The target is a bacterial DUF4399 domain-containing protein.

Target sequence: MRRLSLAIALTLSAATFATTSVVMAGETPAPDNAKAYFINLKDGDTVSSPVLIRFGLSGMGVAPSGTEAPNTGHHHLLIDAPALEGDALNEAIPVDAGHVHFGKGQTEASVTLTPGKHTLQLVLGDWSHIPHNKPVMSERITITVEPATQAKSP

Starting minibinder sequence: MLKLRREILRFIFQVNKTEEFRKLKEKYGVDDDIMDNLNEFLVRLLMGNVEPNPELKRQILKFFKDPEEFEAFLKEFAELVRREMEKQ

A model of the two together, with the target as the first chain:
């Protein structure tokens, strides 16, 4: 790991990339009427795993990451993660088990979740995985995943 | 750090569109399905993150024969980005 990190840093000529140029926070605008929502799920639903989750978006278009087009973004799914607040709204959305990127512009996913309660929330990211200057988010919902049916004989 | 992240990402996306990168993907058998994760890993690494997201790395490594092959790919990928930055 350290050898890889060091080699990559050396190939980029570190001094060149330490510029102090200012980046405007909330650089990517979103329309006032933009809304993300769950199409097939609502707060309090009981479901089986894998859970089919369909991502709704109105007032904006879905585009793959890296596409700098007005009024577009791509879905991120927050699973059992706190809502993004404060400085987190001006940073790249995390990538881990609780933050799933759909950078190819996917509008649905089938997700395996353990039995029990889970929270879900959609957050739209701009071309660089950062929330828009007026964040486009769904409500945070809680669903209950049923225990798997234990199949023995018969 | 938003400014630096966005500057690096623009070069990464420019490299993603090049014939040289297409050939690099073929050389290592890299599927387009993991490119979003690879780009994210690289931008974090180039921003000086010595221990980029372990979960992200674990997800990427499933697509490589072994960690050494991933490191070799990543080194070549970073070199292409460095060259693209030098054109500007």
């Amino acid at each position: 790991m350290r050898r890889l990190s060091l080699a990559i840093a050396l190939t980029l000529s570190a001094a060149t990339f330490a510029t102090t140029s200012v980046v405007m926070a909330g650089e990517t605008p979103a329309p006032d009427n933009a809304k993300a929502y769950f199409i097939n799920l609502k707060d309090g639903d009981t479901v089986s795993s894998p859970v089919l989750i369909r991502f709704g978006l109105s007032g904006m278009g879905v585009a793959p990451s890296g596409t700098e087009a007005p009024n577009t973004g791509h879905h991120h799914l927050l699973i059992d993660a706190p809502a993004l607040e404060g400085d987190a709204l001006n940073e790249a959305i995390p990538v881990d088990a609780g933050h799933v990127h759909f950078g190819k512009g996917q509008t649905e996913a089938s997700v395996t979740l353990t039995p029990g309660k889970h929270t879900l929330q959609l957050v739209l990211g701009d071309w660089s995985h950062i929330p828009h200057n007026k964040p486009v988010m769904s409500e945070r919902i809680t669903i209950t995943v049923e225990p798997a049916t234990q199949a023995k004989s018969p | 750090m938003l400014k630096l992240r966005r500057e690096i990402l623009r070069f990464i996306f420019q490299v993603n569109k090049t014939e040289e990168f297409r050939k690099l993907k073929e050389k290592y058998g890299v599927d387009d399905d993991i490119m979003d994760n690879l780009n994210e890993f690289l931008v974090r690494l180039l921003m000086g993150n010595v221990e980029p997201n372990p979960e992200l790395k674990r997800q990427i490594l499933k697509f490589f024969k072994d960690p050494e092959e991933f490191e070799a790919f990543l080194k070549e990928f970073a070199e292409l980005v460095r060259r693209e930055m030098e054109k500007q």

All structures and binding outcomes here were computed, so experiments might tell a different story.

## Design 1

We began with two binder mutations, glutamate 51 to isoleucine and arginine 82 to lysine. According to the prediction, this variant bound worse than its parent, the starting design. Neither position held a steady target contact before or after, so although the pose shifted, the contacts didn't explain the loss. The parent, always the best design so far, stayed.

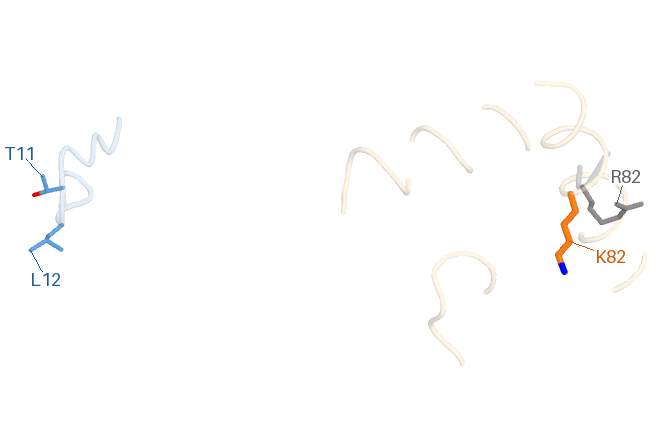
Arginine 82 to lysine, with the old side chain gray, the new one orange, and target Thr11 and Leu12 blue. Only one of the repeated predictions is pictured each time, with dashes for its possible hydrogen bonds; some don't hold up in repeat predictions, and the text doesn't count them.

## Design 2

With arginine 5 to tyrosine and glutamine 59 to isoleucine in place, the binder was predicted to outperform the parent. Tyr5, in helix 1, kept the hydrogen bond to the target's Ser128 backbone and also leaned against Ala92. Ile59, in helix 4, reached target Asp96, where glutamine had made no lasting contact. Binder Arg6 and Glu55 gained hydrogen bonds too. Added packing at either site may have helped, and both mutations went forward.

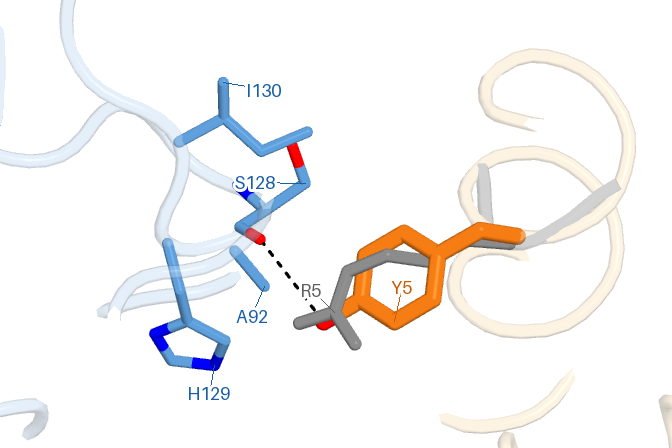
Arginine 5 to tyrosine, with target Ala92 and Ser128.

## Design 3

For tyrosine 5 to arginine and phenylalanine 13 to serine, the computed verdict was much weaker binding. Arg5 retained tyrosine's contacts. But Phe13 had rested against target Ser65, Gly66 and Trp127, and the small serine held none of them. Losing that aromatic surface was the likely cost, though hydrogen bonds also rearranged elsewhere.

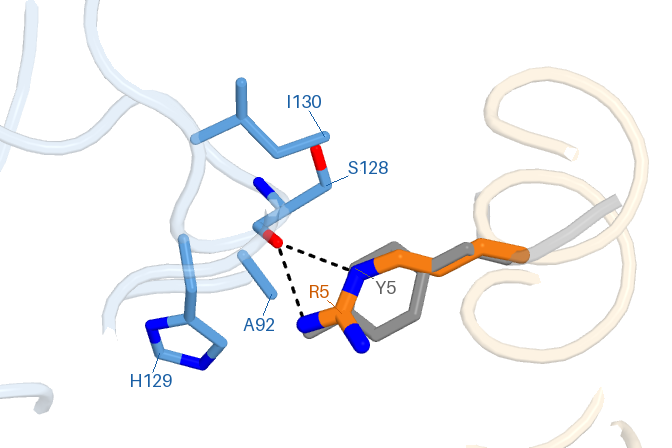
Tyrosine 5 to arginine, with target Ala92 and Ser128 and the old binder laid onto the new pose.

## Design 4

Predicted affinity after arginine 6 to lysine and aspartate 32 to glutamate was about unchanged, so the parent stayed. Lys6 kept the salt bridge to target Glu27 and the packing against Trp127 and Ile130, but lost the links to Asp126 and Ser128. Binder position 32 gave up only a glancing touch on target Lys104. A long, positive side chain seemed sufficient at position 6.

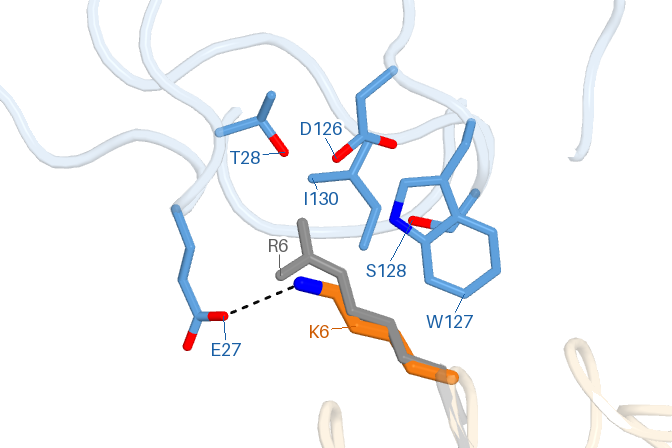
Arginine 6 to lysine, with target Glu27, Asp126 and Trp127.

## Design 5

Once tyrosine 5 to tryptophan and phenylalanine 13 to glutamine were introduced, modelled binding became far weaker. Trp5 preserved tyrosine's contacts, whereas Gln13 touched only target Gly66. That pointed again to position 13, where a polar amide was probably a poor substitute for a flat, hydrophobic ring.

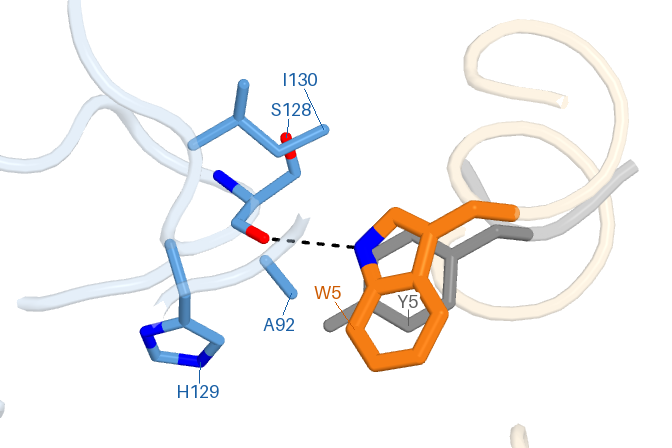
Tyrosine 5 to tryptophan, with target Ala92 and Ser128.

## Design 6

The takeaway for tyrosine 5 to arginine with isoleucine 59 to arginine was that predicted binding deteriorated sharply. Locally, little looked amiss: Arg5 kept its partners, and Arg59 added a hydrogen bond to the target's Asp96 backbone, though no salt bridge. But the pose moved, and binder Arg6 and Glu55 lost their hydrogen bonds to target Ser128 and Ala97, which may have outweighed that gain.

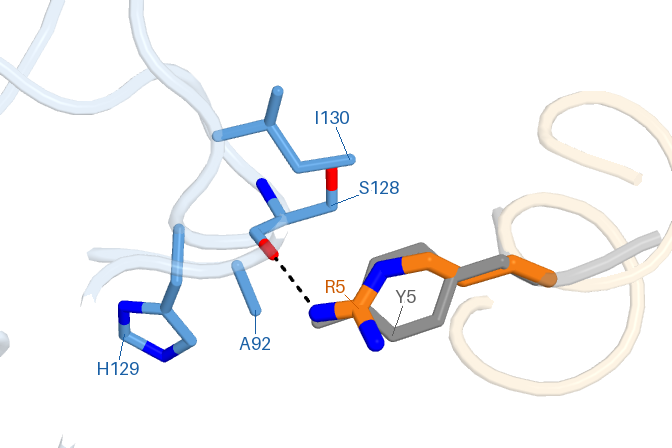
Tyrosine 5 to arginine, with target Ala92 and Ser128 and the old binder overlaid on the new pose.

## Design 7

Next came aspartate 33 to tyrosine and leucine 56 to methionine. According to the prediction, this variant bound far worse than the parent. Met56 still lay against target Val95, but the neutral Tyr33 lost the binder loop's salt bridge to target Lys104. That missing charge pair was the likelier cause.

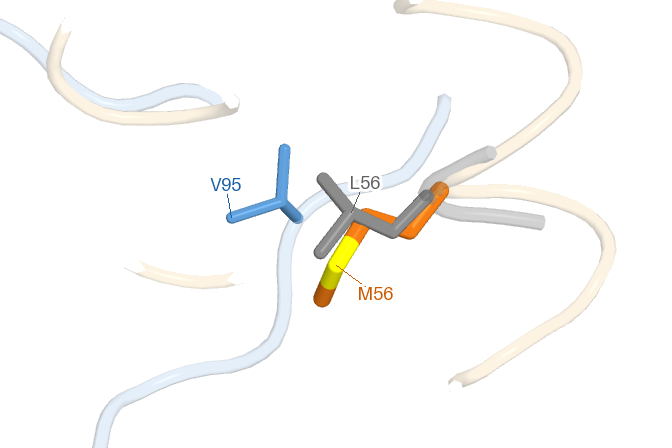
Leucine 56 to methionine, with target Val95 and the old binder laid onto the new pose.

## Design 8

With tyrosine 5 to asparagine and leucine 56 to isoleucine in place, the binder fell far short of the parent in the prediction. It could not be placed reliably on the target, leaving no new contacts to interpret. Shrinking one side chain and moving the other's branch point might have disturbed packing at target Ala92 and Val95.

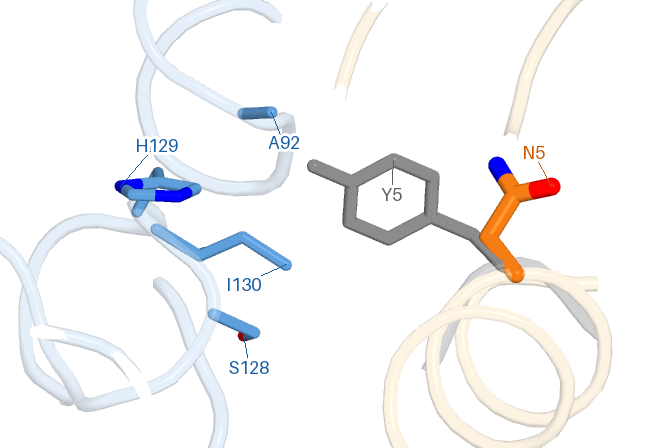
Tyrosine 5 to asparagine, laid onto the parent's pose, with target Ala92 and Ser128.

## Design 9

For glutamate 55 to lysine and isoleucine 59 to valine, the computed call was weaker binding. You might have expected lysine to help, since Glu55 sat near the target's similarly charged Asp96. Yet glutamate also packed against that residue and hydrogen-bonded to the neighboring Ala97 backbone. Lys55 merely grazed Asp96 and the shorter Val59 lost touch with it, suggesting that fit mattered more than charge.

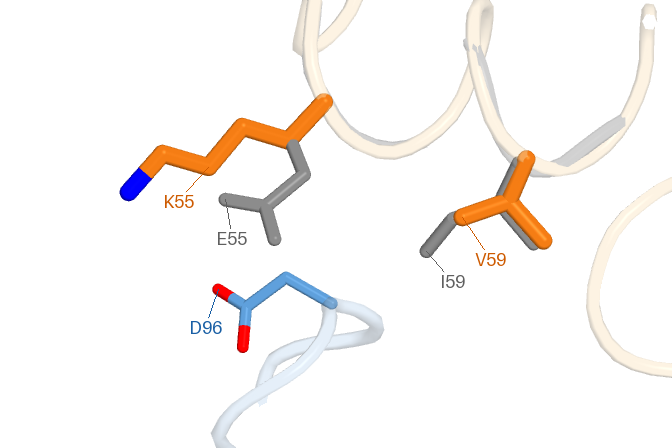
Glutamate 55 to lysine and isoleucine 59 to valine, with target Asp96 and the old binder overlaid on the new pose.

## Design 10

Expected affinity after phenylalanine 13 to serine and isoleucine 59 to serine was greatly reduced. Ser13 let go of target Ser65, Gly66 and Trp127, and Ser59 let go of Asp96. Small polar groups presumably couldn't replace the hydrophobic bulk, though the two losses couldn't be weighed separately.

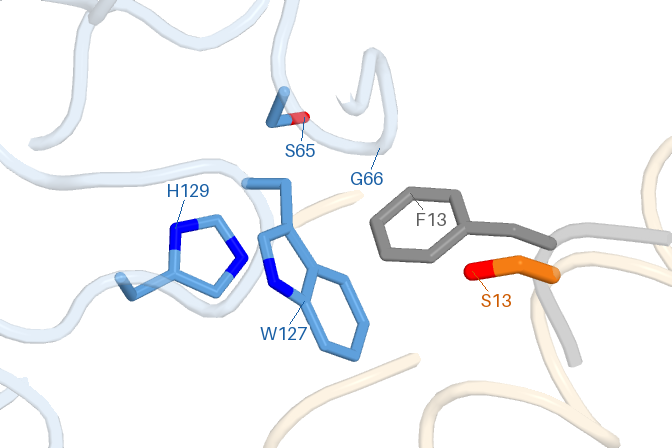
Phenylalanine 13 to serine, with target Ser65, Gly66 and Trp127.

## Design 11

Once leucine 2 to threonine and asparagine 37 to methionine were introduced, predicted binding became tighter. The polar Thr2 traded leucine's contact with target Ile130 for a hydrogen bond to the Asn90 backbone. In helix 3, Met37 settled against the target's hydrophobic Val95, which asparagine had only brushed. Binder Arg6 and Asp36 also gained contacts. Either mutation could have helped, and this became the parent.

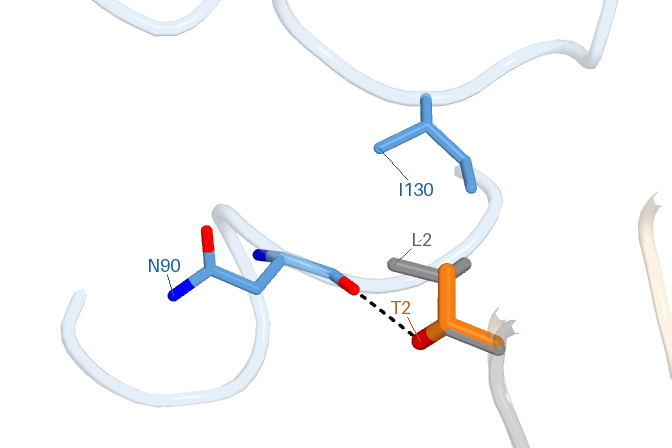
Leucine 2 to threonine, with target Asn90 and Ile130 and the old binder laid onto the new pose.

## Design 12

For threonine 2 to lysine and aspartate 36 to glutamate, the upshot was that modelled binding held roughly steady. Lys2 formed a salt bridge with target Glu27 and a hydrogen bond with Asn90. Glu36 kept aspartate's hydrogen bond to target Ser65 and swapped one to the Gly103 backbone for one to His129. The extra contacts brought no clear benefit, and the parent stayed.

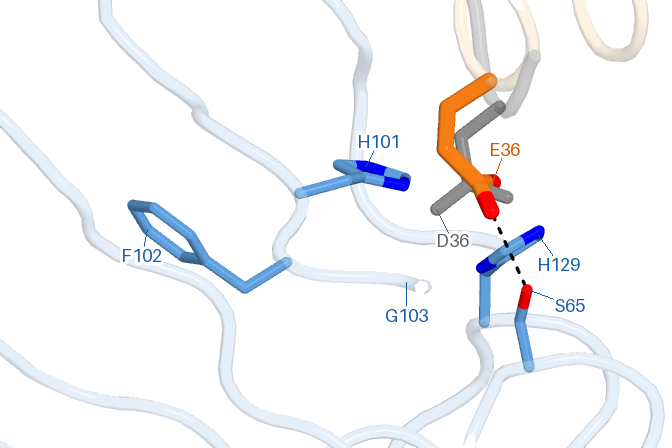
Aspartate 36 to glutamate, with target Ser65, His101, Gly103 and His129.

## Design 13

Then came glutamate 7 to tyrosine and aspartate 36 to tyrosine. The prediction had this variant binding far worse than the parent, with no dependable pose. Glu7 had lacked a steady partner, while Asp36 had nestled among target Ser65, His101 and Gly103. Plausibly, a site that accepted either acid couldn't accommodate a bulky ring.

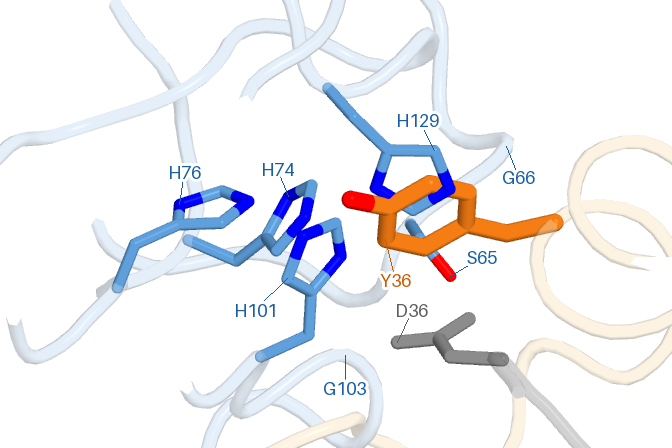
Aspartate 36 to tyrosine, laid onto the parent's pose, with target Ser65, His101 and Gly103.

## Design 14

With arginine 10 to phenylalanine and phenylalanine 13 to glutamine in place, the binder was predicted to underperform the parent badly. Phe10 still touched target Trp127 but couldn't keep the salt bridge to Glu68. Gln13 hydrogen-bonded to the target's Trp127 backbone, yet its packing shrank to Gly66. Both losses may have contributed.

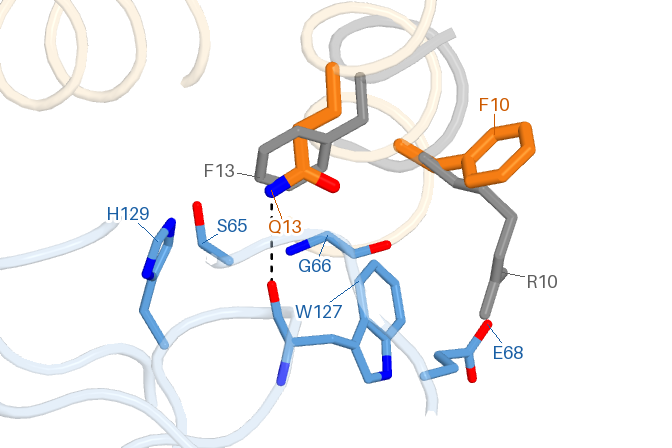
Arginine 10 to phenylalanine and phenylalanine 13 to glutamine, with target Gly66, Glu68 and Trp127.

## Design 15

For phenylalanine 11 to proline and glutamate 40 to methionine, the computed verdict was improved binding. Glu40 had touched only target Val95, while the flexible, nonpolar Met40 also reached His101 and His129. Position 11 made no steady contact either way. Proline usually strains a helix, yet nearby binder Tyr5 and Leu9 gained contacts, so methionine couldn't take sole credit. Both mutations went forward.

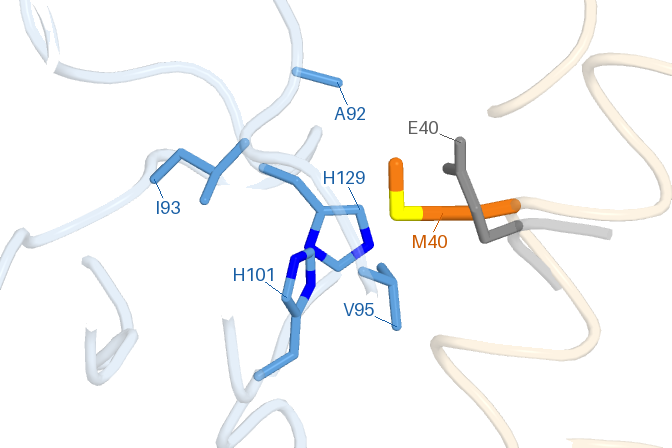
Glutamate 40 to methionine, with target Val95, His101 and His129.

## Design 16

Predicted affinity after glutamate 55 to serine and leucine 56 to phenylalanine was reduced. Phe56 stayed against target Val95, but Ser55 lost both the Asp96 contact and the Ala97 backbone hydrogen bond. Taken with the earlier lysine, this suggested that position 55 benefited from both reach and a hydrogen-bond acceptor.

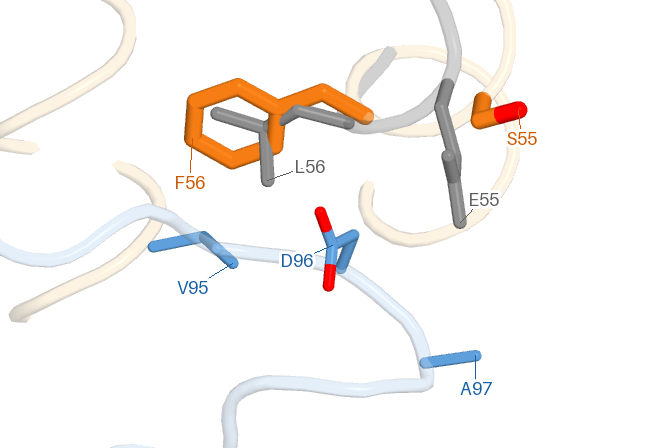
Glutamate 55 to serine and leucine 56 to phenylalanine, with target Val95, Asp96 and Ala97.

## Design 17

Once lysine 3 to alanine and glutamine 88 to histidine were introduced, modelled binding became neither appreciably tighter nor weaker. That fitted two positions near the binder's ends with no lasting target contact before or after. The parent stayed.

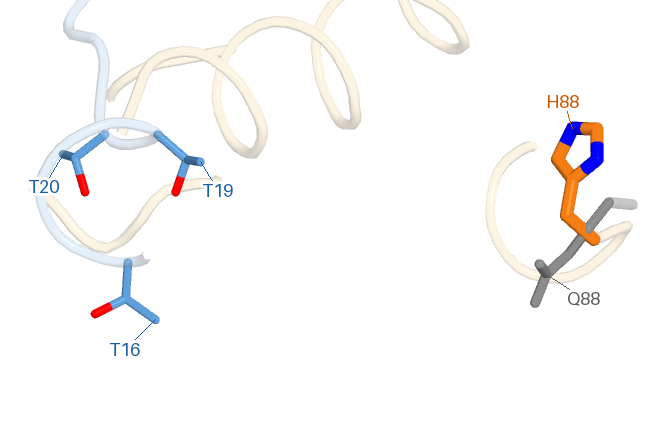
Glutamine 88 to histidine, with target Thr16, Thr19 and Thr20.

## What the predictions favored

The best overall was design 15, predicted to bind far better than the start, with a confidently modelled interface. It carried Thr2, Tyr5, Pro11, Met37, Met40 and Ile59.

Final sequence: MTKLYREILRPIFQVNKTEEFRKLKEKYGVDDDIMDMLNMFLVRLLMGNVEPNPELKRIILKFFKDPEEFEAFLKEFAELVRREMEKQ

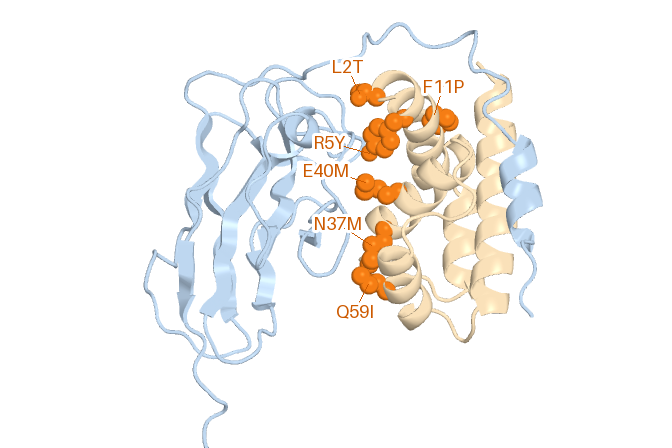
The final complex, with the target pale blue, the binder pale orange, and side chains that differ from the start as orange spheres.

Because mutations came in pairs, each position's role remained an inference. On binder helix 1, the predictions favored phenylalanine at 13 against target Ser65, Gly66 and Trp127, arginine at 10 for target Glu68, and a long positive side chain at 6. They also favored tyrosine at 5 beside target Ala92 and a hydrogen-bonding residue at 2 for target Asn90.

Further along the binder, they favored aspartate at 33 for target Lys104 and either acid at 36 for target Ser65. Methionines at 37 and 40 and leucine at 56 gave target Val95 hydrophobic cover, while glutamate at 55 and isoleucine at 59 held the target's Asp96 loop.

The changes to avoid, by these predictions, were small or polar residues at 13, a bulky ring at 36, removing the charges at 10 or 33, shortening 59, and replacing Glu55 merely because it sat near another acid.